Sequence Changes at the Interface Between a Nanobody and a BolA Family Transcriptional Regulator

The target is a BolA family transcriptional regulator from Gammaproteobacteria.

Target sequence: MTADEIKALLEAGIPDAEIHVEGEGSKYTVTVVTDRFEGMRPVAKQQLVYGPLNPHIATGEIHAVSMRTLTREEWRKIKLFS

Starting nanobody (VHH) sequence: QVQLQESGGGLVQPGGSLRLSCSASGSVFNILGMGWYRQALGKQRELVANIESDGYTTYIDSVKGRFTISRDNAKNMVYLQMNSLKPEDTAVYFCNALKEIPGRGFLTTNYWGQGTQVTVSS

Computed backbone of the complex, before any changes:
């Protein structure tokens, strides 16, 4: 799958989130920015992102996904130091 | 980096019990949680149970009261005690570890075991 296809899946599954996708082949890094993560535990955030991607992981189209699951405040902090 | 090895699967009659084990080796620091997923034939992989580094547990509704997740931090082991097994519990069960990558700006990744078959059949 392409990064644009993964971005589209995540945008459809997590409305109003800011989505950034890097990678190629079957290995990707995704950054998901939404205040829905506020107060969520780490595994809950991971599950929210994994939901839209699960069918493609099961088929082998996606082998590895690394992710950043950030509130907008956390994203602002990362941008200041990048 | 993290290697996960499952054991304890098998064939069991309805109402029976099994205990799954998962050992983690390699770079096992910064693991935020470990858990069990299952995938039945022709179905998507689904969460079954998870235990976080602080001991918080999560179960899907269909296994609550029947399955218990636990861990032994000294041995880097996670267990799933499965009681009152039903035919619908038949699946390949996968161990999962969620790891934070230090120094990479909140980056996490998942590691998976090879899976162990659980079959509940009369």
């Amino acid at each position: 799958m392409t990064a644009d296809e993964i971005k589209a899946l995540l945008e459809a599954g997590i409305p109003d989130a800011e989505i950034h996708v890097e990678g190629e082949g079957s290995k990707y890094t995704v950054t998901v920015v939404t205040d829905r993560f506020e107060g969520m535990r780490p595994v809950a955030k991971q599950q929210l992102v994994y939901g839209p991607l699960n069918p493609h992981i099961a088929t082998g189209e996606i082998h590895a996904v690394s992710m950043r699951t950030l509130t907008r405040e956390e994203w602002r902090k990362i941008k200041l130091f990048s | 980096q993290v290697q996960l090895q499952e054991s304890g699967g098998g064939l069991v009659q309805p109402g029976g019990s099994l205990r799954l084990s998962c050992s983690a080796s390699g770079s096992v620091f910064n693991i935020l949680g470990m858990g069990w997923y299952r995938q039945a034939l022709g179905k998507q992989r689904e969460l079954v149970a998870n235990i976080e580094s602080d001991g918080y547990t999560t179960y899907i509704d269909s296994v609550k009261g029947r399955f218990t997740i636990s861990r032994d931090n000294a041995k880097n082991m996670v267990y799933l005690q499965m009681n009152s097994l039903k035919p619908e519990d038949t699946a390949v069960y996968f161990c999962n570890a969620l790891k934070e990558i230090p120094g990479r700006g909140f980056l996490t990744t998942n590691y998976w075991g090879q899976g162990t078959q659980v079959t509940v059949s009369s």

Structures and effects alike were computed with a structure prediction model, not measured, and may not reflect real binding; residues are numbered sequentially along each chain.

1. The predicted affinity of the E52I/L107I/T108N variant, set against the parent sequence (here the starting design), came out far behind. In the parent, E52 in CDR2 packed on the target's R41 and formed a salt bridge with it. In CDR3, L107 packed on target residues S66, M67 and R68, while T108 hydrogen-bonded to M67 through both its backbone and its side chain. The model gave no pose for the variant reliable enough to show new contacts. A likely contributor is the loss of charge at position 52, since isoleucine cannot pair with an arginine. The starting design remained the parent.

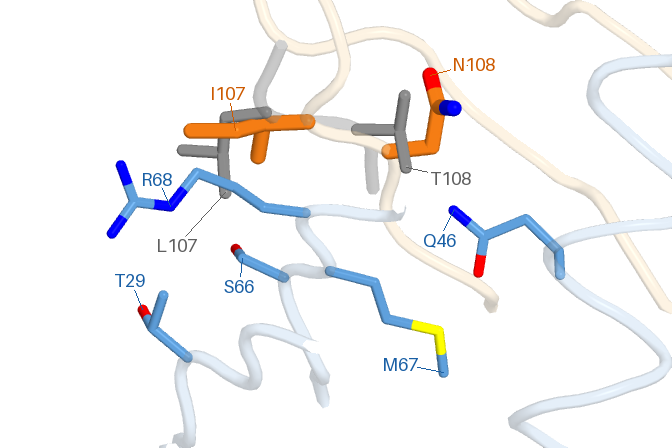
Positions 107 and 108 with L107I and T108N, near target residues T29, Q46, S66, M67 and R68; the old side chains are gray, the new ones orange and the target's residues blue. The close-ups each come from a single predicted structure, whose polar contacts are dashed; the text counts only contacts that most of the models share.

2. L32I/Y56E/L98V/F106L was predicted to be unfavorable for binding. The four positions span three loops of the nanobody. L32 in CDR1 packed on the target's P42, Y56 in CDR2 on R41, L98 in CDR3 on P42, V43 and Q46, and F106 in CDR3 on L70 and I78. The variant's own contacts could not be read with confidence. Glutamate at position 56 should at least suit the positive charge of R41, so the cost may lie elsewhere, perhaps in the aromatic ring lost at position 106. The four effects cannot be separated, and the parent was unchanged.

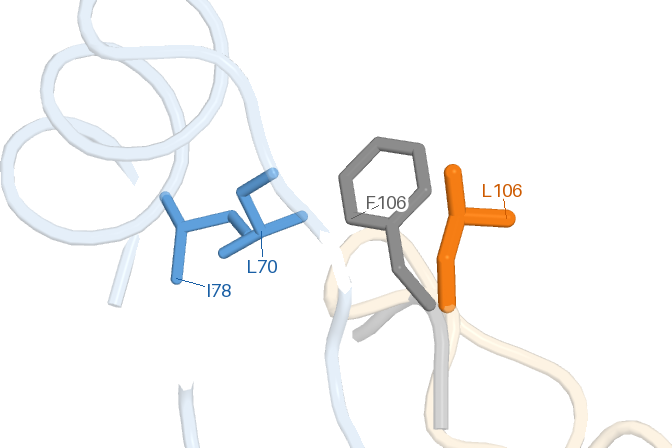
Position 106 with F106L, near target residues L70 and I78.

3. Once N50Q/E52Y/L107K/N110V was made, the interaction with the target was, by prediction, severely undermined. N50 in CDR2 had packed on the target's V43, and N110 in CDR3 had hydrogen-bonded to Q46. E52 had held its salt bridge with R41, and L107 had lain against S66, M67 and R68. No dependable pose was available to show what replaced these contacts. One plausible problem is the lysine at position 107, which would bring a positive charge toward the target's R68, itself positive. The starting design was kept as the parent.

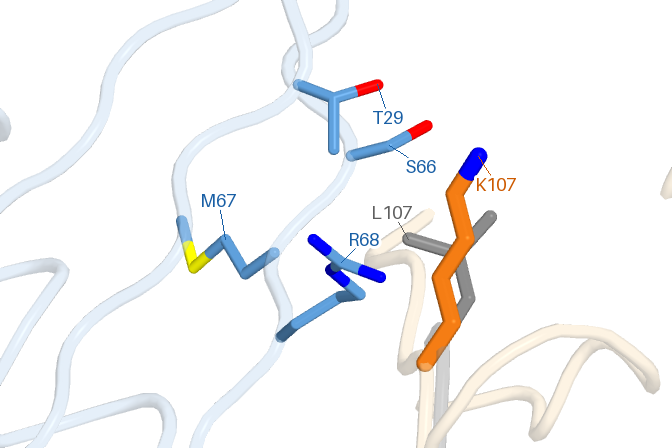
Position 107 with L107K, near target residues T29, S66, M67 and R68.

4. The predicted affinity of the L98E/F106Y/L107I variant, set against the parent sequence, came out about even. Here the modelled contacts could be followed. E98 made only slight contact with the target's P42 and Q46, where L98 had packed on both and on V43. Y106 kept the packing of F106 on L70 and I78, and I107 kept only the contact with R68. L32 no longer packed on P42, and the backbone hydrogen bond from R104 to R68 was gone, but the framework residue L47 now packed on V43 and Q47. The balance may reflect the aromatic ring retained at position 106 and the new contacts of L47. With no gain predicted, the parent stayed the same.

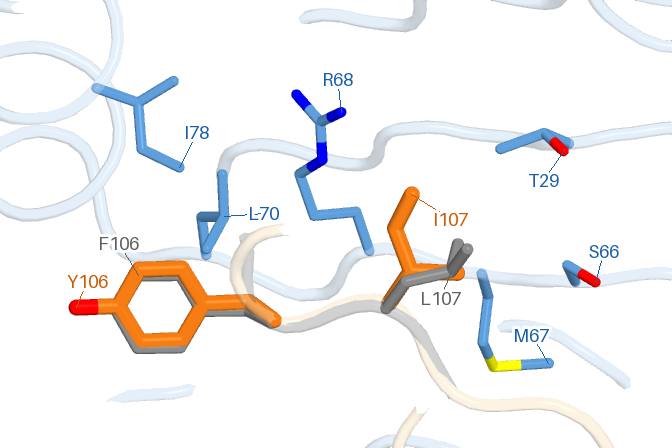
Positions 106 and 107 with F106Y and L107I, near target residues T29, S66, M67, R68, L70 and I78.

5. L32R/N50T/Y56G/L98S was predicted to be strongly unfavorable for binding. All four parent side chains had touched one region of the target: L32 packed on P42, N50 on V43, Y56 on R41, and L98 on P42, V43 and Q46. The prediction was too uncertain to show how the new residues sat. Y56G probably contributed, because glycine has no side chain with which to cover R41, but the other three replacements may have mattered as much. The parent was again the starting design.

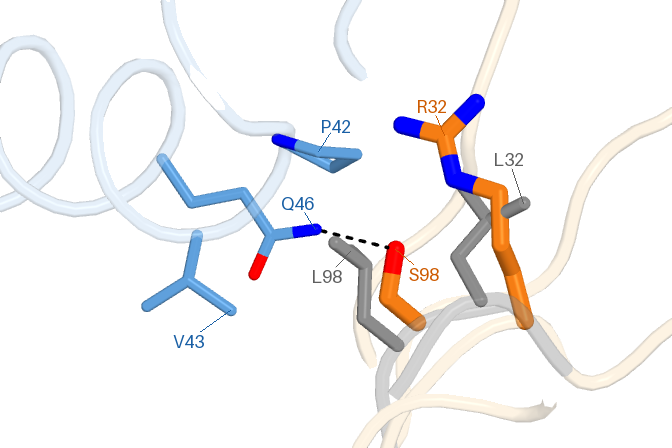
Positions 32 and 98 with L32R and L98S, near target residues P42, V43 and Q46.

6. Once L32A/L107P/N110S was made, the interaction with the target was predicted to be preserved, about as in the parent sequence. A32 had no lasting contact with the target, whereas L32 had packed on P42. P107 made only light contact with M67 and R68, and F106 lost its packing on L70 and I78. On the other side of the balance, S110 kept the hydrogen bond to Q46 that N110 had made, T109 exchanged its bond to S66 for one to the backbone of V65, and the framework residue W112 gained a hydrogen bond to Y50. Serine, like asparagine, is polar, which may explain why the bond to Q46 survived. The variant was not carried forward.

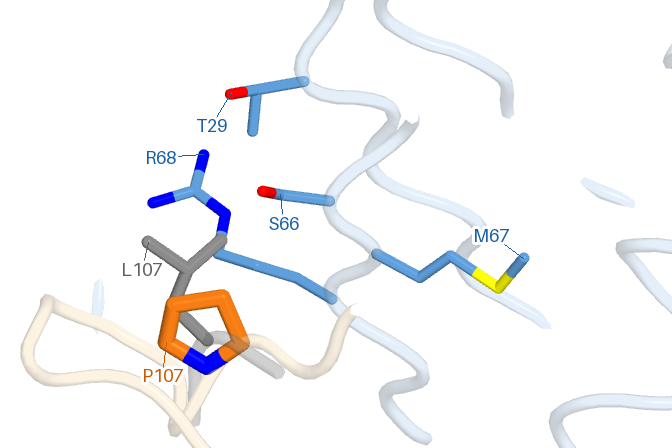
Position 107 with L107P, near target residues T29, S66, M67 and R68.

7. The predicted affinity of the L98G/F106W/T109I variant, set against the parent sequence, came out behind. The three CDR3 residues had distinct roles in the parent: L98 packed on the target's P42, V43 and Q46, F106 packed on L70 and I78, and T109 hydrogen-bonded to S66. The variant's contacts were not predicted clearly enough to compare. Isoleucine has no side-chain group able to form a hydrogen bond, so T109I may have removed the link to S66. The larger ring of tryptophan and the missing side chain at position 98 cannot be ruled out as causes. The parent did not change.

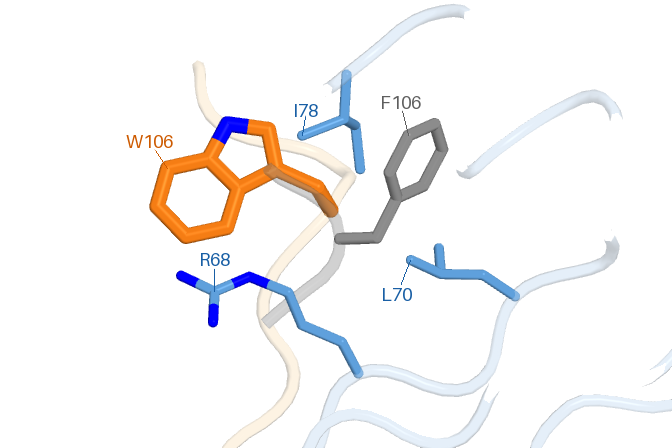
Position 106 with F106W, laid onto the earlier design's pose, near target residues R68, L70 and I78.

8. Y56F/L107F/N110L was predicted to be favorable for binding. F56 packed on the target's R41 just as Y56 had. F107 packed on T29, M67 and R68, adding T29 and giving up S66. L110 replaced the hydrogen bond of N110 to Q46 with packing on Q46 and Y50. Elsewhere, Y37 exchanged a hydrogen bond to Q47 for packing on Y50, the backbone of R45 bonded to N54, and the packing of L32 on P42 and of N50 on V43 was lost. The gain may come from the larger hydrophobic surface in CDR3, though the shares of the three replacements are unknown. This variant became the parent sequence, so F56, F107 and L110 were carried forward.

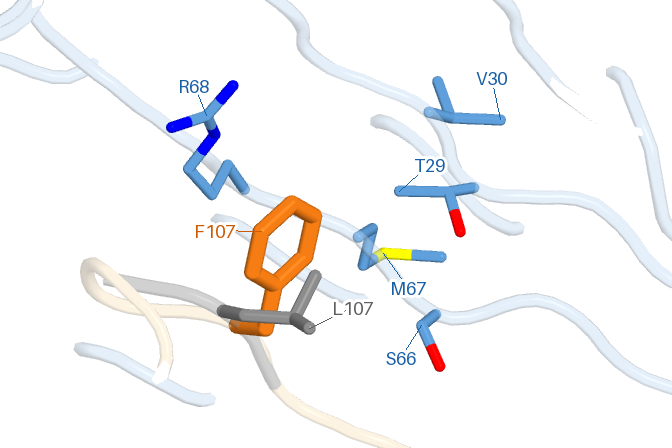
Position 107 with L107F, near target residues T29, V30, S66, M67 and R68.

9. Once D54L/F56Y/T108F/L110Y was made, the interaction with the target was, by prediction, severely undermined. In the new parent, D54 in CDR2 formed a salt bridge with the target's R41, on which F56 also packed. T108 hydrogen-bonded to M67 through backbone and side chain, and L110 packed on Q46 and Y50. The model was not sure enough of the variant's pose to show what followed. D54L removes a negative charge that faced an arginine, which is a reasonable partial explanation. The variant was set aside.

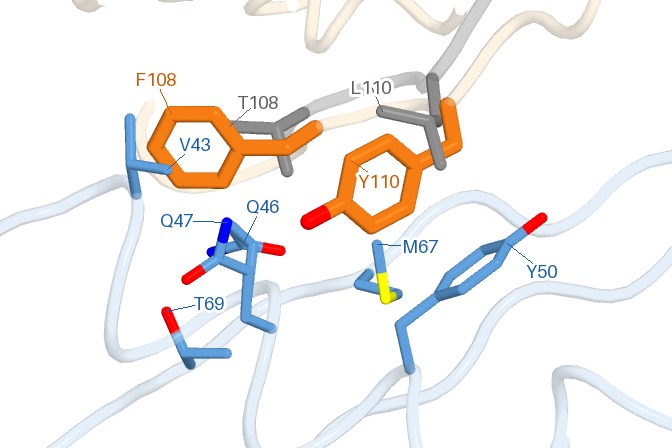
Positions 108 and 110 with T108F and L110Y, near target residues V43, Q46, Q47, Y50, M67 and T69.

10. The predicted affinity of the L98R/F107L/T108S/L110M variant, set against the parent sequence, came out behind. R98 gave up packing on V43 and Q46 and hydrogen-bonded instead to T69 and to the backbone of P42. L107 regained S66 but lost T29. S108 kept its backbone pairing with M67 without the side-chain bond that T108 had added. M110 held Q46 and Y50 and reached M67 as well. New contacts from Y37, L47 and N50 did not make up the difference. The smaller side chain at position 107 may be part of the cost. The parent from the eighth trial was retained.

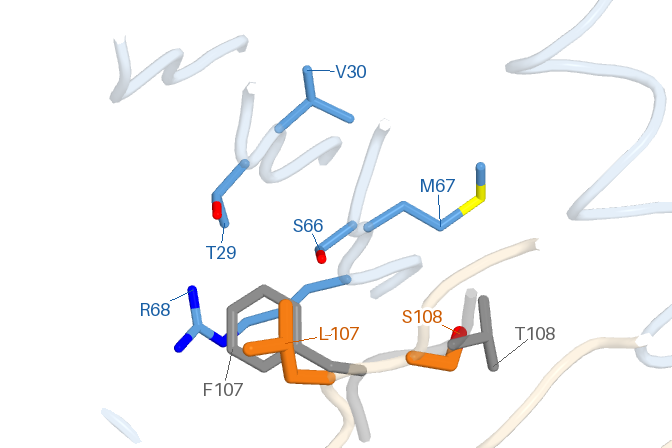
Positions 107 and 108 with F107L and T108S, near target residues T29, V30, S66, M67 and R68.

11. G33S/F56L/F106N/F107L was predicted to be unfavorable for binding. S33 in CDR1 grazed the target's V43 much as G33 had, and L56 still packed on R41. In CDR3, N106 kept only L70, where F106 had packed on R68, L70 and I78, and L107 again exchanged T29 for S66. Y37, N50 and L98 each gained a contact, with Q47, V43 and P42 respectively. Asparagine is smaller and more polar than phenylalanine, so it probably covered the hydrophobic L70 and I78 less well. The parent was left as it was.

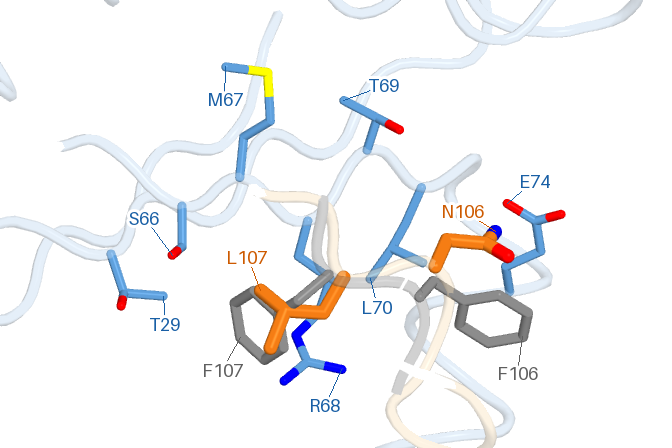
Positions 106 and 107 with F106N and F107L, near target residues T29, S66, M67, R68, T69, L70 and E74.

12. Once E52L/F56H/L110N was made, the interaction with the target was predicted to be severely undermined. E52 had packed on R41 and V43 and formed a salt bridge with R41, F56 had packed on the same arginine, and L110 had packed on Q46 and Y50. The variant's arrangement could not be modelled with confidence. Leucine at position 52 carries no charge to pair with R41, which may account for some of the loss. The variant was not adopted.

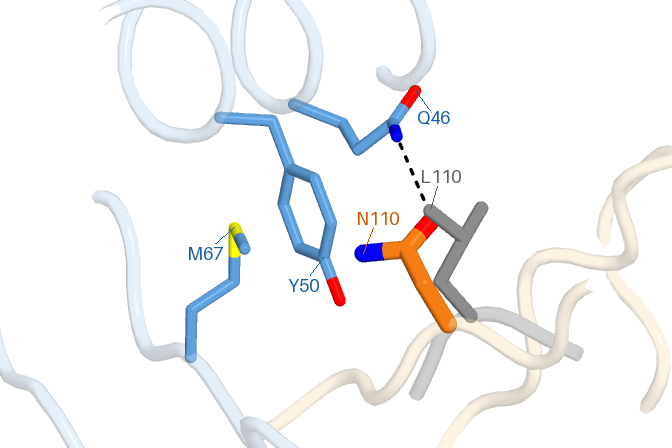
Position 110 with L110N, near target residues Q46, Y50 and M67.

13. The predicted affinity of the F29S/R104G/G105P/F106E variant, set against the parent sequence, came out far ahead. Position 29 in CDR1 had no lasting contact with the target before or after. The other three replacements reshaped the contacts of CDR3. G104 lightly touched R68, and P105 packed on I78, which F106 had covered before. E106 formed a salt bridge with K45 and a backbone pairing with T69 while still packing on L70, although it also lay near the like-charged E74. The backbone of G103 bonded to R68, L32 and N50 packed on P42 and V43, and T108 lost its side-chain bond to M67. The new charge pairing with K45 probably helped, but no variant tested it alone. All four replacements were carried into the new parent sequence.

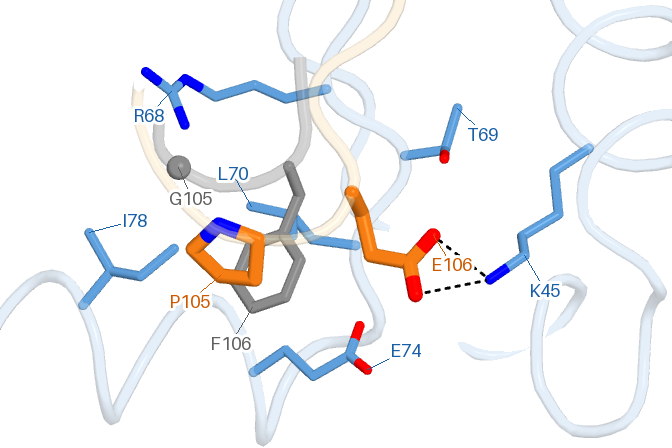
Positions 105 and 106 with G105P and F106E, near target residues K45, R68, T69, L70, E74 and I78.

14. N50D/F56Y/P105G/T108H was predicted to be strongly unfavorable for binding. Several contacts survived: D50 still packed on V43 and added a hydrogen bond to Q47, Y56 still packed on R41, and H108 kept the backbone pairing with M67. G105, however, only brushed R68 and I78, where P105 had packed on I78. The backbone bonds from G103 to R68 and from E106 to T69 were lost, as was the packing of Q44 on P55. Glycine has no side chain to cover I78, which may explain part of the drop. The parent from the thirteenth trial stood.

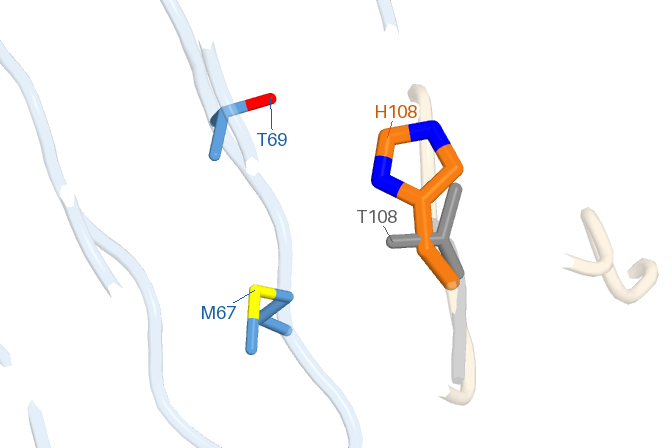
Position 108 with T108H, near target residues M67 and T69.

15. Once E52Y/L98Q/G104Q was made, the interaction with the target was, by prediction, severely undermined. E52 had packed on R41 and V43 with a salt bridge to R41, L98 had packed on V43 and Q46, and G104 had lightly touched R68. The contacts of the new residues could not be established. Tyrosine can offer a ring to R41 but not a negative charge, so the lost salt bridge is again a plausible factor. The parent was unchanged.

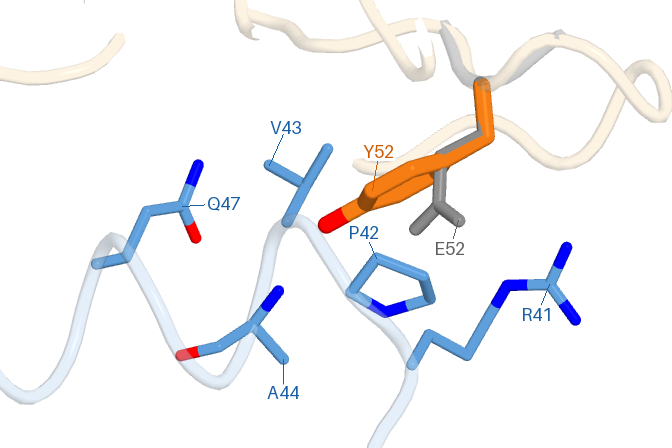
Position 52 with E52Y, laid onto the earlier design's pose, near target residues R41, P42, V43, A44 and Q47.

16. The predicted affinity of the D54Y/F107Y/L110I variant, set against the parent sequence, came out behind. Y54 had no lasting contact with the target, so the salt bridge between D54 and R41 was gone. Y107 packed on T29, S66, M67 and R68 exactly as F107 had, while I110 kept Q46 but lost Y50, and L32 no longer packed on P42. Because the contacts at position 107 did not change, the missing charge at position 54 is the likelier cause. The variant was not carried forward.

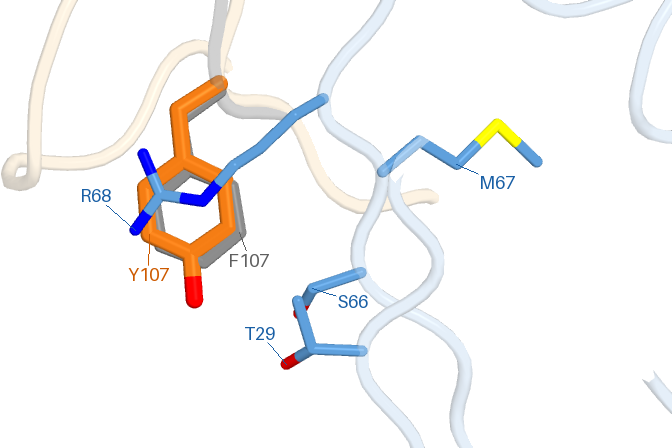
Position 107 with F107Y, near target residues T29, S66, M67 and R68.

The best design overall was the variant of the thirteenth trial, which differs from the starting design by F29S, Y56F, R104G, G105P, F106E, L107F and N110L. It was predicted to bind far better than the start, through an interface modelled with moderate confidence.

Final nanobody sequence: QVQLQESGGGLVQPGGSLRLSCSASGSVSNILGMGWYRQALGKQRELVANIESDGFTTYIDSVKGRFTISRDNAKNMVYLQMNSLKPEDTAVYFCNALKEIPGGPEFTTLYWGQGTQVTVSS

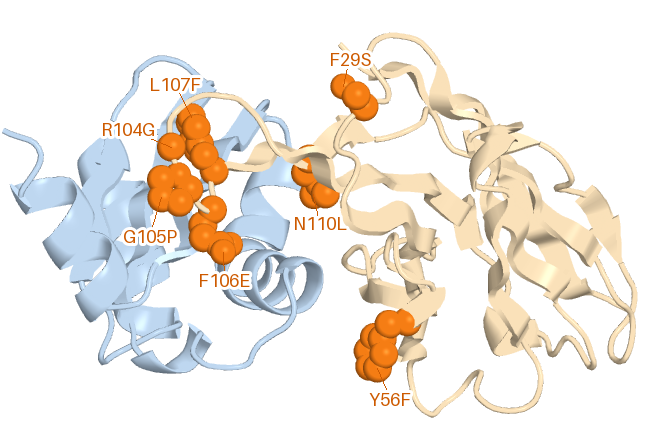
The whole final complex, with the target in pale blue, the nanobody in pale orange and the side chains that differ from the start as orange spheres.

The predictions favor a binder that meets the target's R41 with negative charge. E52 and D54 in CDR2 both paired with it, and every variant that replaced either one was predicted to be worse, usually by a large margin, though always alongside other changes. Position 56 favors an aromatic side chain over the same arginine. Phenylalanine belonged to both improved variants, whereas glycine, leucine, histidine and glutamate appeared only in losing ones.

In CDR3, the predictions favor a large hydrophobic side chain at position 107, against T29 and the strand from S66 to R68. Phenylalanine was best in its combinations, and lysine is best avoided near R68. Leucine at position 110 suits Q46 and Y50. T108 is best left alone, since all four of its replacements came in losing variants, even where the backbone pairing with M67 survived. Leucine at position 98 is also the safer choice, although glutamate there was tolerated once.

The stretch G104, P105 and E106 accompanied the largest predicted gain, with proline on I78 and glutamate paired with K45. Those changes arrived together with F29S, so their separate worth remains open.